# A nanobody on nuclear transport factor 2, substitution by substitution

The surface in question is a mostly helical face of nuclear transport factor 2 from a fungus. It is greasy in the middle, with small alanines, a valine and a leucine, and charged around that centre, with several acids, an arginine and a lysine. The binder covering it is a nanobody. These effects are computed: structures are predicted, and outcomes are scored on the predicted interface, with nothing measured.

Target sequence: MSDFQAIAVEFVKHYYNTFDTDRASLVGLYRDNSMLTFQGSQHLGAASIAEKLVSLPFQKVQHHYNPPDAQPTANGIIVLVTGQLAVDGDADRPLGFSQAFHLVQDPAGQWFVYNDIFNLVVV

Starting nanobody: QVQLVESGGGLVQAGGSLRLSCAASGIISSIKLMGWYRQAPGKERELVAGIILSSGSTYYADSVKGRFTISRDNAKNTVYLQMNSLKPEDTAVYYCAANVPARFSEYYWGQGTQVTVSS

Numbering runs sequentially along each chain. In the starting model, the binder's Phe104 (CDR3) sits among the target's Glu10, Phe11, His14 and Trp111. Its Tyr59 (CDR2) lies over Val27, Ala47, Ala50 and Glu51, and its Leu33 (CDR1) rests on Val27. Polar contacts ring this centre: Ser54 and Ser55 hydrogen-bond to Asp32, Arg103 pairs with Glu10, Lys65 with Glu51, and Glu44 with Lys60. Each step below is compared with the parent, the best design so far.

## 1. Y59I/Y107F

Problem: Tyr59 in CDR2 covers the target's Val27, Ala47, Ala50 and Glu51. Tyr107 in CDR3 packs against Ser25 and hydrogen-bonds to the backbone of Ser25 and Gly28. Can both do without their tyrosine?

Solution: The double variant comes out far behind in the prediction, and the parent stays. The model finds no reliable placement for it. Y107F removes the hydroxyl that hydrogen bonds need, which probably hurts, but the two effects cannot be separated.

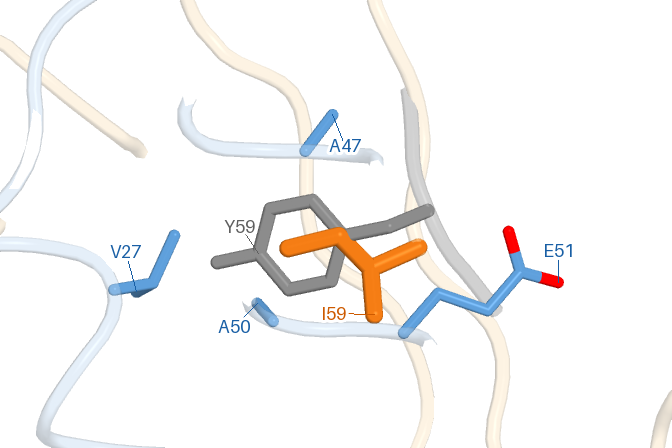
Close-up of Y59I with the target's Val27, Ala47, Ala50 and Glu51; the old side chain is gray, the new one orange and the target's residues blue. Only one of the repeated predictions is pictured each time, with dashes for its possible hydrogen bonds; the text counts only contacts that most of the models share.

## 2. S57R

Problem: Ser57 in CDR2 only grazes the target's Ala47. Does a long, positively charged side chain find more to hold?

Solution: Predicted binding is essentially unchanged, so the parent stays. Arg57 makes the same slight contact with Ala47, and its added length and charge appear to gain no partner.

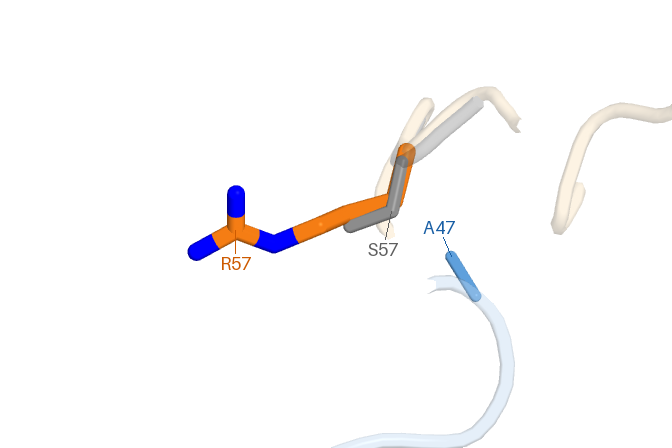
Close-up of S57R beside the target's Ala47.

## 3. K32Q/A102V

Problem: Lys32 in CDR1 packs against the target's Arg31, a like charge, while forming a salt bridge with the target's Asp106. Ala102 in CDR3 lightly touches Gln110. What follows if the lysine becomes neutral and the alanine a little larger?

Solution: The pair is superior by the score and becomes the new parent. Gln32 now touches Arg31 only lightly, and Val102 still just brushes Gln110. Some neighbouring contacts go, including Arg103's packing on Glu10. Easing the repulsion at Arg31 may outweigh these losses, though the step does not show which substitution matters.

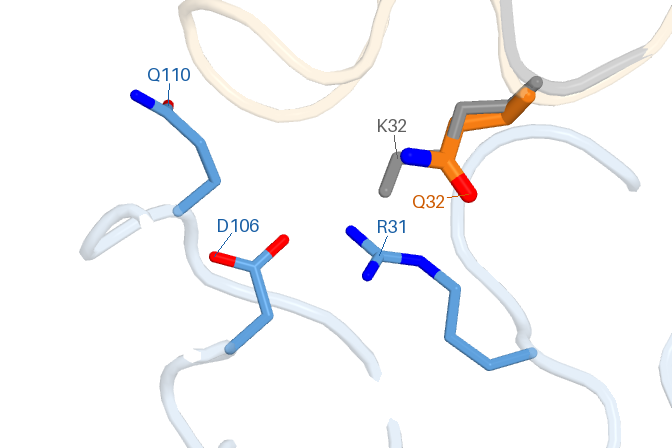
Close-up of K32Q with the target's Arg31, Asp106 and Gln110.

## 4. Q32D/S55R/R103S

Problem: In the new parent, Gln32 lightly touches the target's Arg31, Ser55 hydrogen-bonds to Asp32, and Arg103 just reaches Gln110. Would an acid at 32, an arginine at 55 and a serine at 103 serve better?

Solution: This is a much poorer predicted binder, and the parent is kept. No dependable pose emerges. Asp32 and Arg55 each bring a charge opposite to a nearby target residue, so simple charge matching does not explain the result, and three simultaneous changes hide the cause.

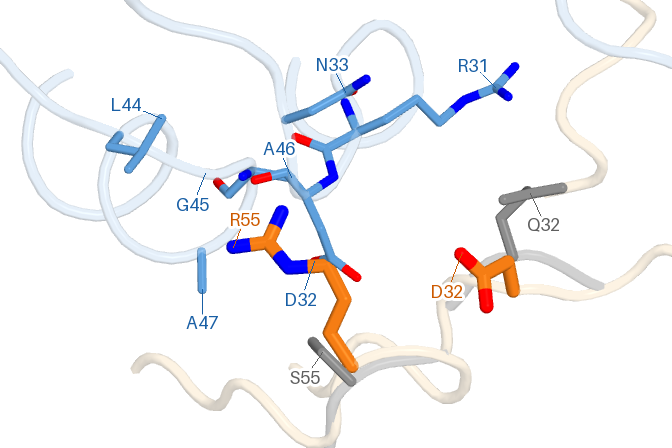
Close-up of Q32D and S55R, laid onto the earlier design's pose, with the target's Arg31, Asp32, Asn33, Leu44, Gly45, Ala46 and Ala47.

## 5. S54H/Y59H/N99E

Problem: Ser54 hydrogen-bonds to the target's Asp32, Tyr59 covers Val27, Ala47, Ala50 and Glu51, and Asn99 in CDR3 skims Gly28. Can two histidines and a glutamate take over?

Solution: By the score the triple variant is far inferior, and the parent remains. The predicted complex is no longer trustworthy. One likely factor is that histidine is smaller and more polar than tyrosine, a weaker match for the greasy patch under position 59, but the other two changes may share the blame.

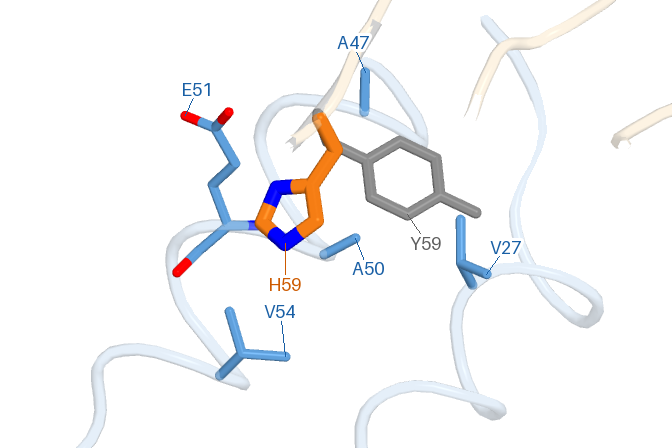
Close-up of Y59H, laid onto the earlier design's pose, with the target's Val27, Ala47, Ala50, Glu51 and Val54.

## 6. L33W

Problem: Leu33 in CDR1 packs on the target's Val27. Would a much larger aromatic ring cover more of it?

Solution: Predicted binding is far weaker, and the parent stands. The model loses its confident pose. As this is a single substitution, the effect belongs to position 33, where tryptophan is probably too bulky.

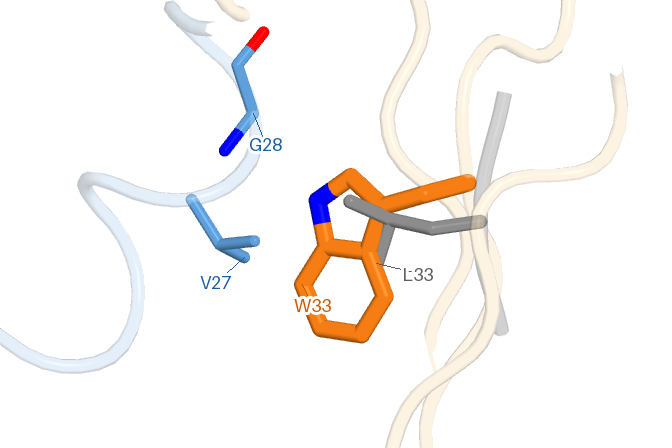
Close-up of L33W with the target's Val27 and Gly28.

## 7. L33F/I52V/S57R

Problem: Leu33 again packs on the target's Val27. Ile52 in CDR2 lightly touches Val27, Asp32, Ala46 and Ala47, and Ser57 grazes Ala47. Does a smaller aromatic at 33 fit alongside a trimmed 52 and an arginine at 57?

Solution: The variant falls far behind in the prediction, so the parent is unchanged. Again there is no pose to rely on. Phenylalanine's bulk at 33 is a plausible culprit, but the combination does not prove it.

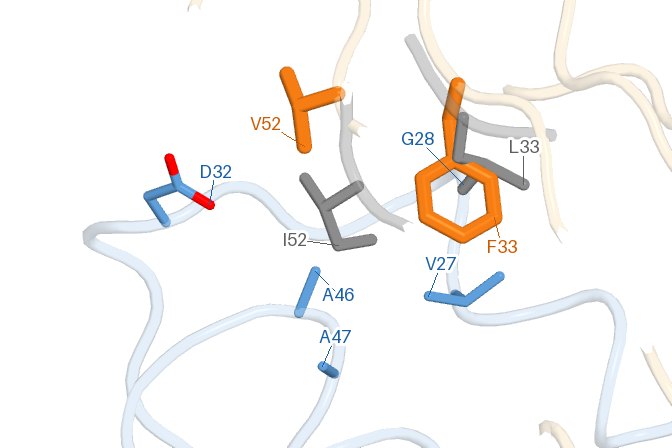
Close-up of I52V and L33F with the target's Val27, Gly28, Asp32, Ala46 and Ala47.

## 8. L33F/S54N

Problem: Here phenylalanine replaces Leu33, which packs on the target's Val27, while asparagine replaces Ser54, which hydrogen-bonds to Asp32. Is the aromatic acceptable in this company?

Solution: It makes a far poorer predicted binder, and the parent is retained. The placement is unreliable once more. Asparagine is still polar but larger than serine, so added size at either position could be responsible.

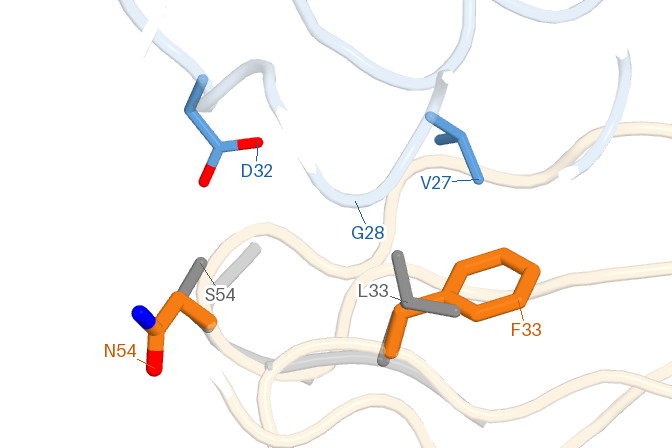
Close-up of L33F and S54N, laid onto the earlier design's pose, with the target's Val27, Gly28 and Asp32.

## 9. Q32I/T58I

Problem: Gln32 lightly touches the target's Arg31, and Thr58 in CDR2 brushes Ala47 and Glu51. Do two greasy isoleucines improve on these polar residues?

Solution: The pair comes out behind, though not drastically, and the parent stays. Ile32 packs on Gly28, while Ile58 touches what Thr58 did. The extra packing does not pay, perhaps because a greasy side chain gives up polar contact beside Arg31.

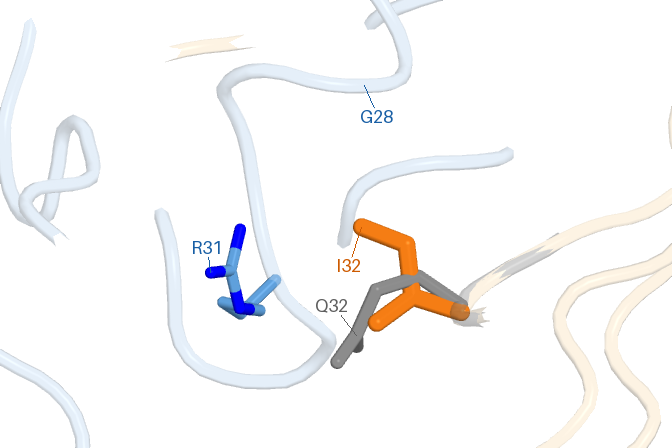
Close-up of Q32I with the target's Gly28 and Arg31.

## 10. S105Y

Problem: Ser105 in CDR3 packs on the target's Leu29. Could a tyrosine there reach further?

Solution: On its own, this substitution is far inferior by the score, and the parent holds. The model cannot place the complex with confidence. Tyrosine is much larger than serine, and the likeliest reading is that there is no room for it.

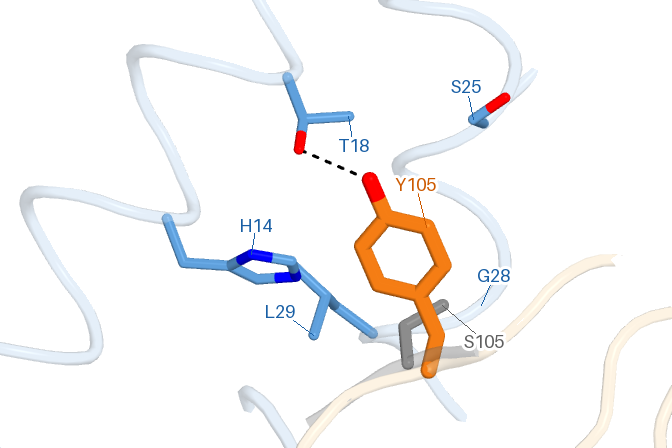
Close-up of S105Y with the target's His14, Thr18, Ser25, Gly28 and Leu29.

## 11. Q32M/S55I/S57A

Problem: Gln32 lightly touches the target's Arg31, Ser55 hydrogen-bonds to Asp32, and Ser57 skims Ala47. What if all three become nonpolar?

Solution: Predicted binding is much weaker, and the parent is kept. No credible pose results. Isoleucine cannot replace the serine side chain's hydrogen bonding near Asp32, a probable part of the loss, although the three changes are not separated.

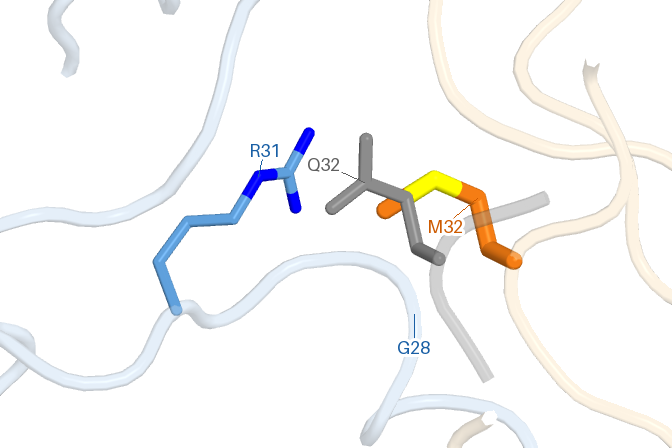
Close-up of Q32M with the target's Gly28 and Arg31.

## 12. E106K

Problem: Glu106 in CDR3 has no steady contact with the target. Does reversing its charge matter?

Solution: It does: the variant is a better predicted binder and becomes the parent. Lys106 makes no steady contact either, but the nearby Arg103 regains its salt bridge with the target's Glu10. Removing a negative charge from this part of CDR3 may favour that pairing, though the link is indirect.

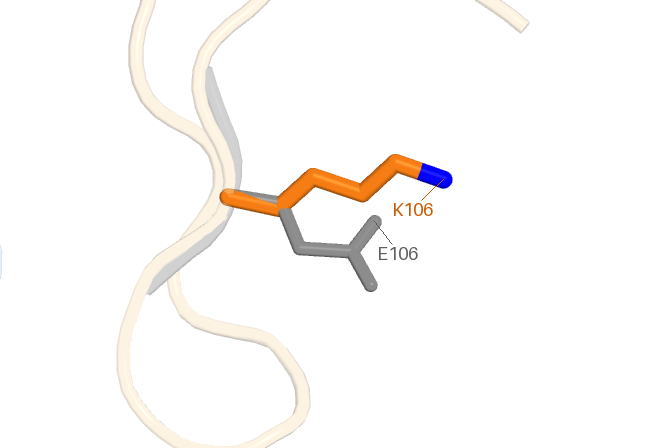
Close-up of E106K, with no target residue close enough to be drawn.

## 13. L33N

Problem: Leu33 still packs on the target's Val27. Can a polar residue of similar size stand in?

Solution: The score barely moves, and the parent remains. Asn33 touches Val27 and Gly28 only lightly. Meanwhile Ser105 gives up its packing on Leu29 and gains a hydrogen bond to His14, an exchange that may roughly balance out.

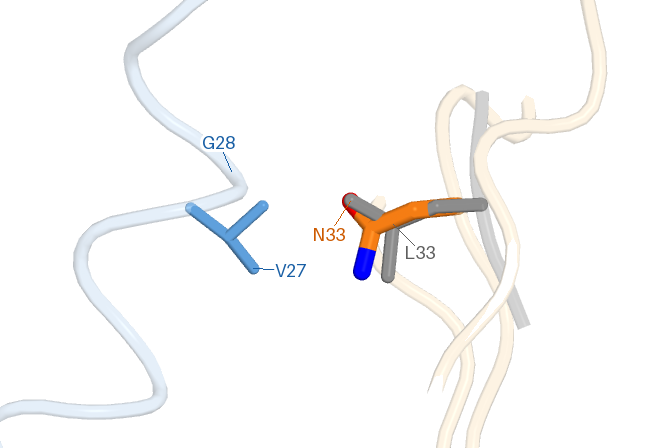
Close-up of L33N with the target's Val27 and Gly28.

## 14. L33N/L53S/Y59F

Problem: The same asparagine now replaces Leu33 and its packing on the target's Val27, joined by two CDR2 substitutions. Leu53 has no steady target contact, and Tyr59 covers Val27, Ala47, Ala50 and Glu51. Does the company change the result?

Solution: The trio comes out ahead and becomes the parent. Phe59 keeps all four of Tyr59's contacts, so the hydroxyl seems dispensable there. Gln32 now packs on Gly28 and hydrogen-bonds to the backbone of Val27, and Ile52 packs on Ala47. As L33N alone was neutral, the gain needs at least one of the other changes.

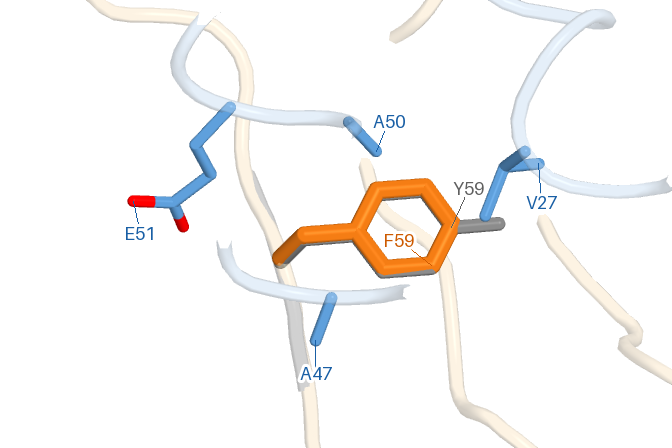
Close-up of Y59F with the target's Val27, Ala47, Ala50 and Glu51.

## 15. S57K/F59G

Problem: Ser57 grazes the target's Ala47, and Phe59 covers Val27, Ala47, Ala50 and Glu51. Can a lysine at 57 make up for having only glycine at 59?

Solution: The variant is far behind in the prediction, and the parent stays. Its pose cannot be trusted. Glycine has no side chain with which to cover the greasy patch, the likeliest reason, though S57K came along.

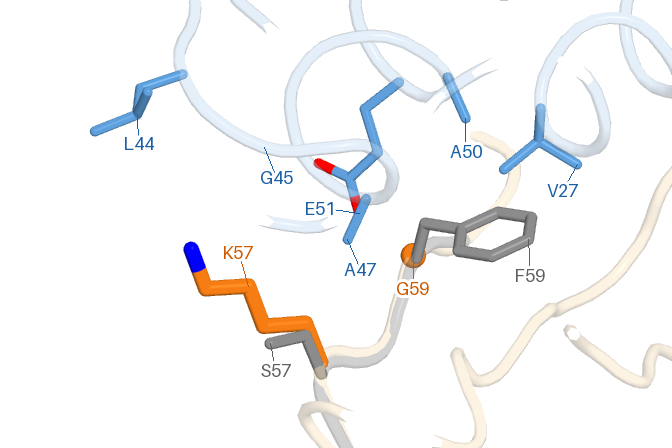
Close-up of F59G and S57K, laid onto the earlier design's pose, with the target's Val27, Leu44, Gly45, Ala47, Ala50 and Glu51.

## 16. V102A

Problem: Val102, carried since step 3, only brushes the target's Gln110. Is it needed?

Solution: By the score, going back to alanine is far inferior, and the parent holds. Ala102 brushes Gln110 just as valine did, but Gln32 loses its packing on Gly28 and its hydrogen bonds to the backbone of Val27 and Tyr30. The contacts at 102 itself do not explain so large a drop.

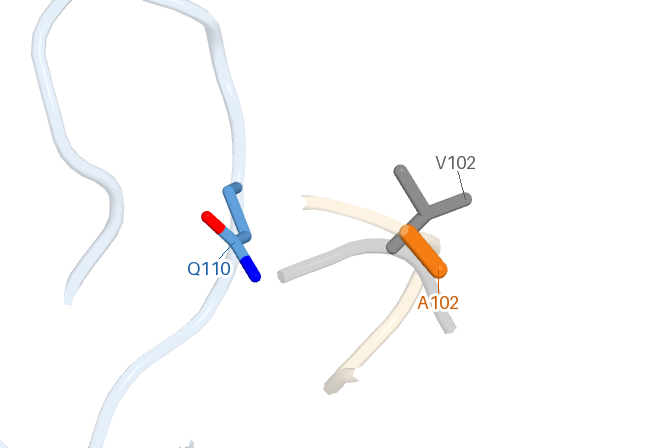
Close-up of V102A with the target's Gln110.

## The best design

The best design overall is the parent set in step 14. It carries K32Q, L33N, L53S, Y59F, A102V and E106K, and is predicted to be a far better binder than the start.

Final nanobody: QVQLVESGGGLVQAGGSLRLSCAASGIISSIQNMGWYRQAPGKERELVAGIISSSGSTFYADSVKGRFTISRDNAKNTVYLQMNSLKPEDTAVYYCAANVPVRFSKYYWGQGTQVTVSS

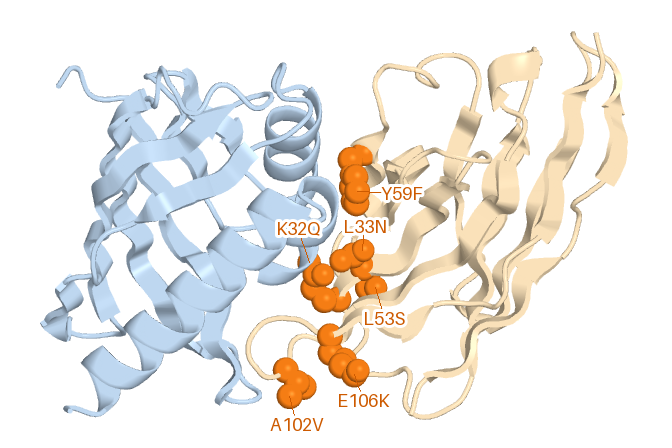
The whole final complex, target pale blue and binder pale orange, with the side chains that differ from the start as orange spheres.

## What this target wants from a binder

The predictions favor a large, greasy aromatic at binder position 59, over the target's Val27, Ala47, Ala50 and Glu51. Tyrosine and phenylalanine both serve, while isoleucine, histidine and glycine appear only in failed combinations. Phe104, never varied, fills a similar role among Glu10, Phe11, His14 and Trp111.

At position 32, beside Arg31, they favor neutral, polar glutamine. Aspartate, isoleucine and methionine all fared worse, though always with other changes. Position 33 tolerates leucine or asparagine but not tryptophan, and phenylalanine failed in both combinations that included it. Position 105 is best kept small, since tyrosine alone was costly.

Small serines at 54 and 55, facing Asp32, look worth keeping, although their replacements were never tested alone. So does Tyr107, whose side chain hydrogen-bonds to the target's backbone. Arg103 suits acidic Glu10.

Two positions matter beyond their own contacts: lysine is favored over glutamate at 106, and valine over alanine at 102. What to avoid, by these predictions, is extra bulk at 33 and 105, and the loss of the aromatic at 59.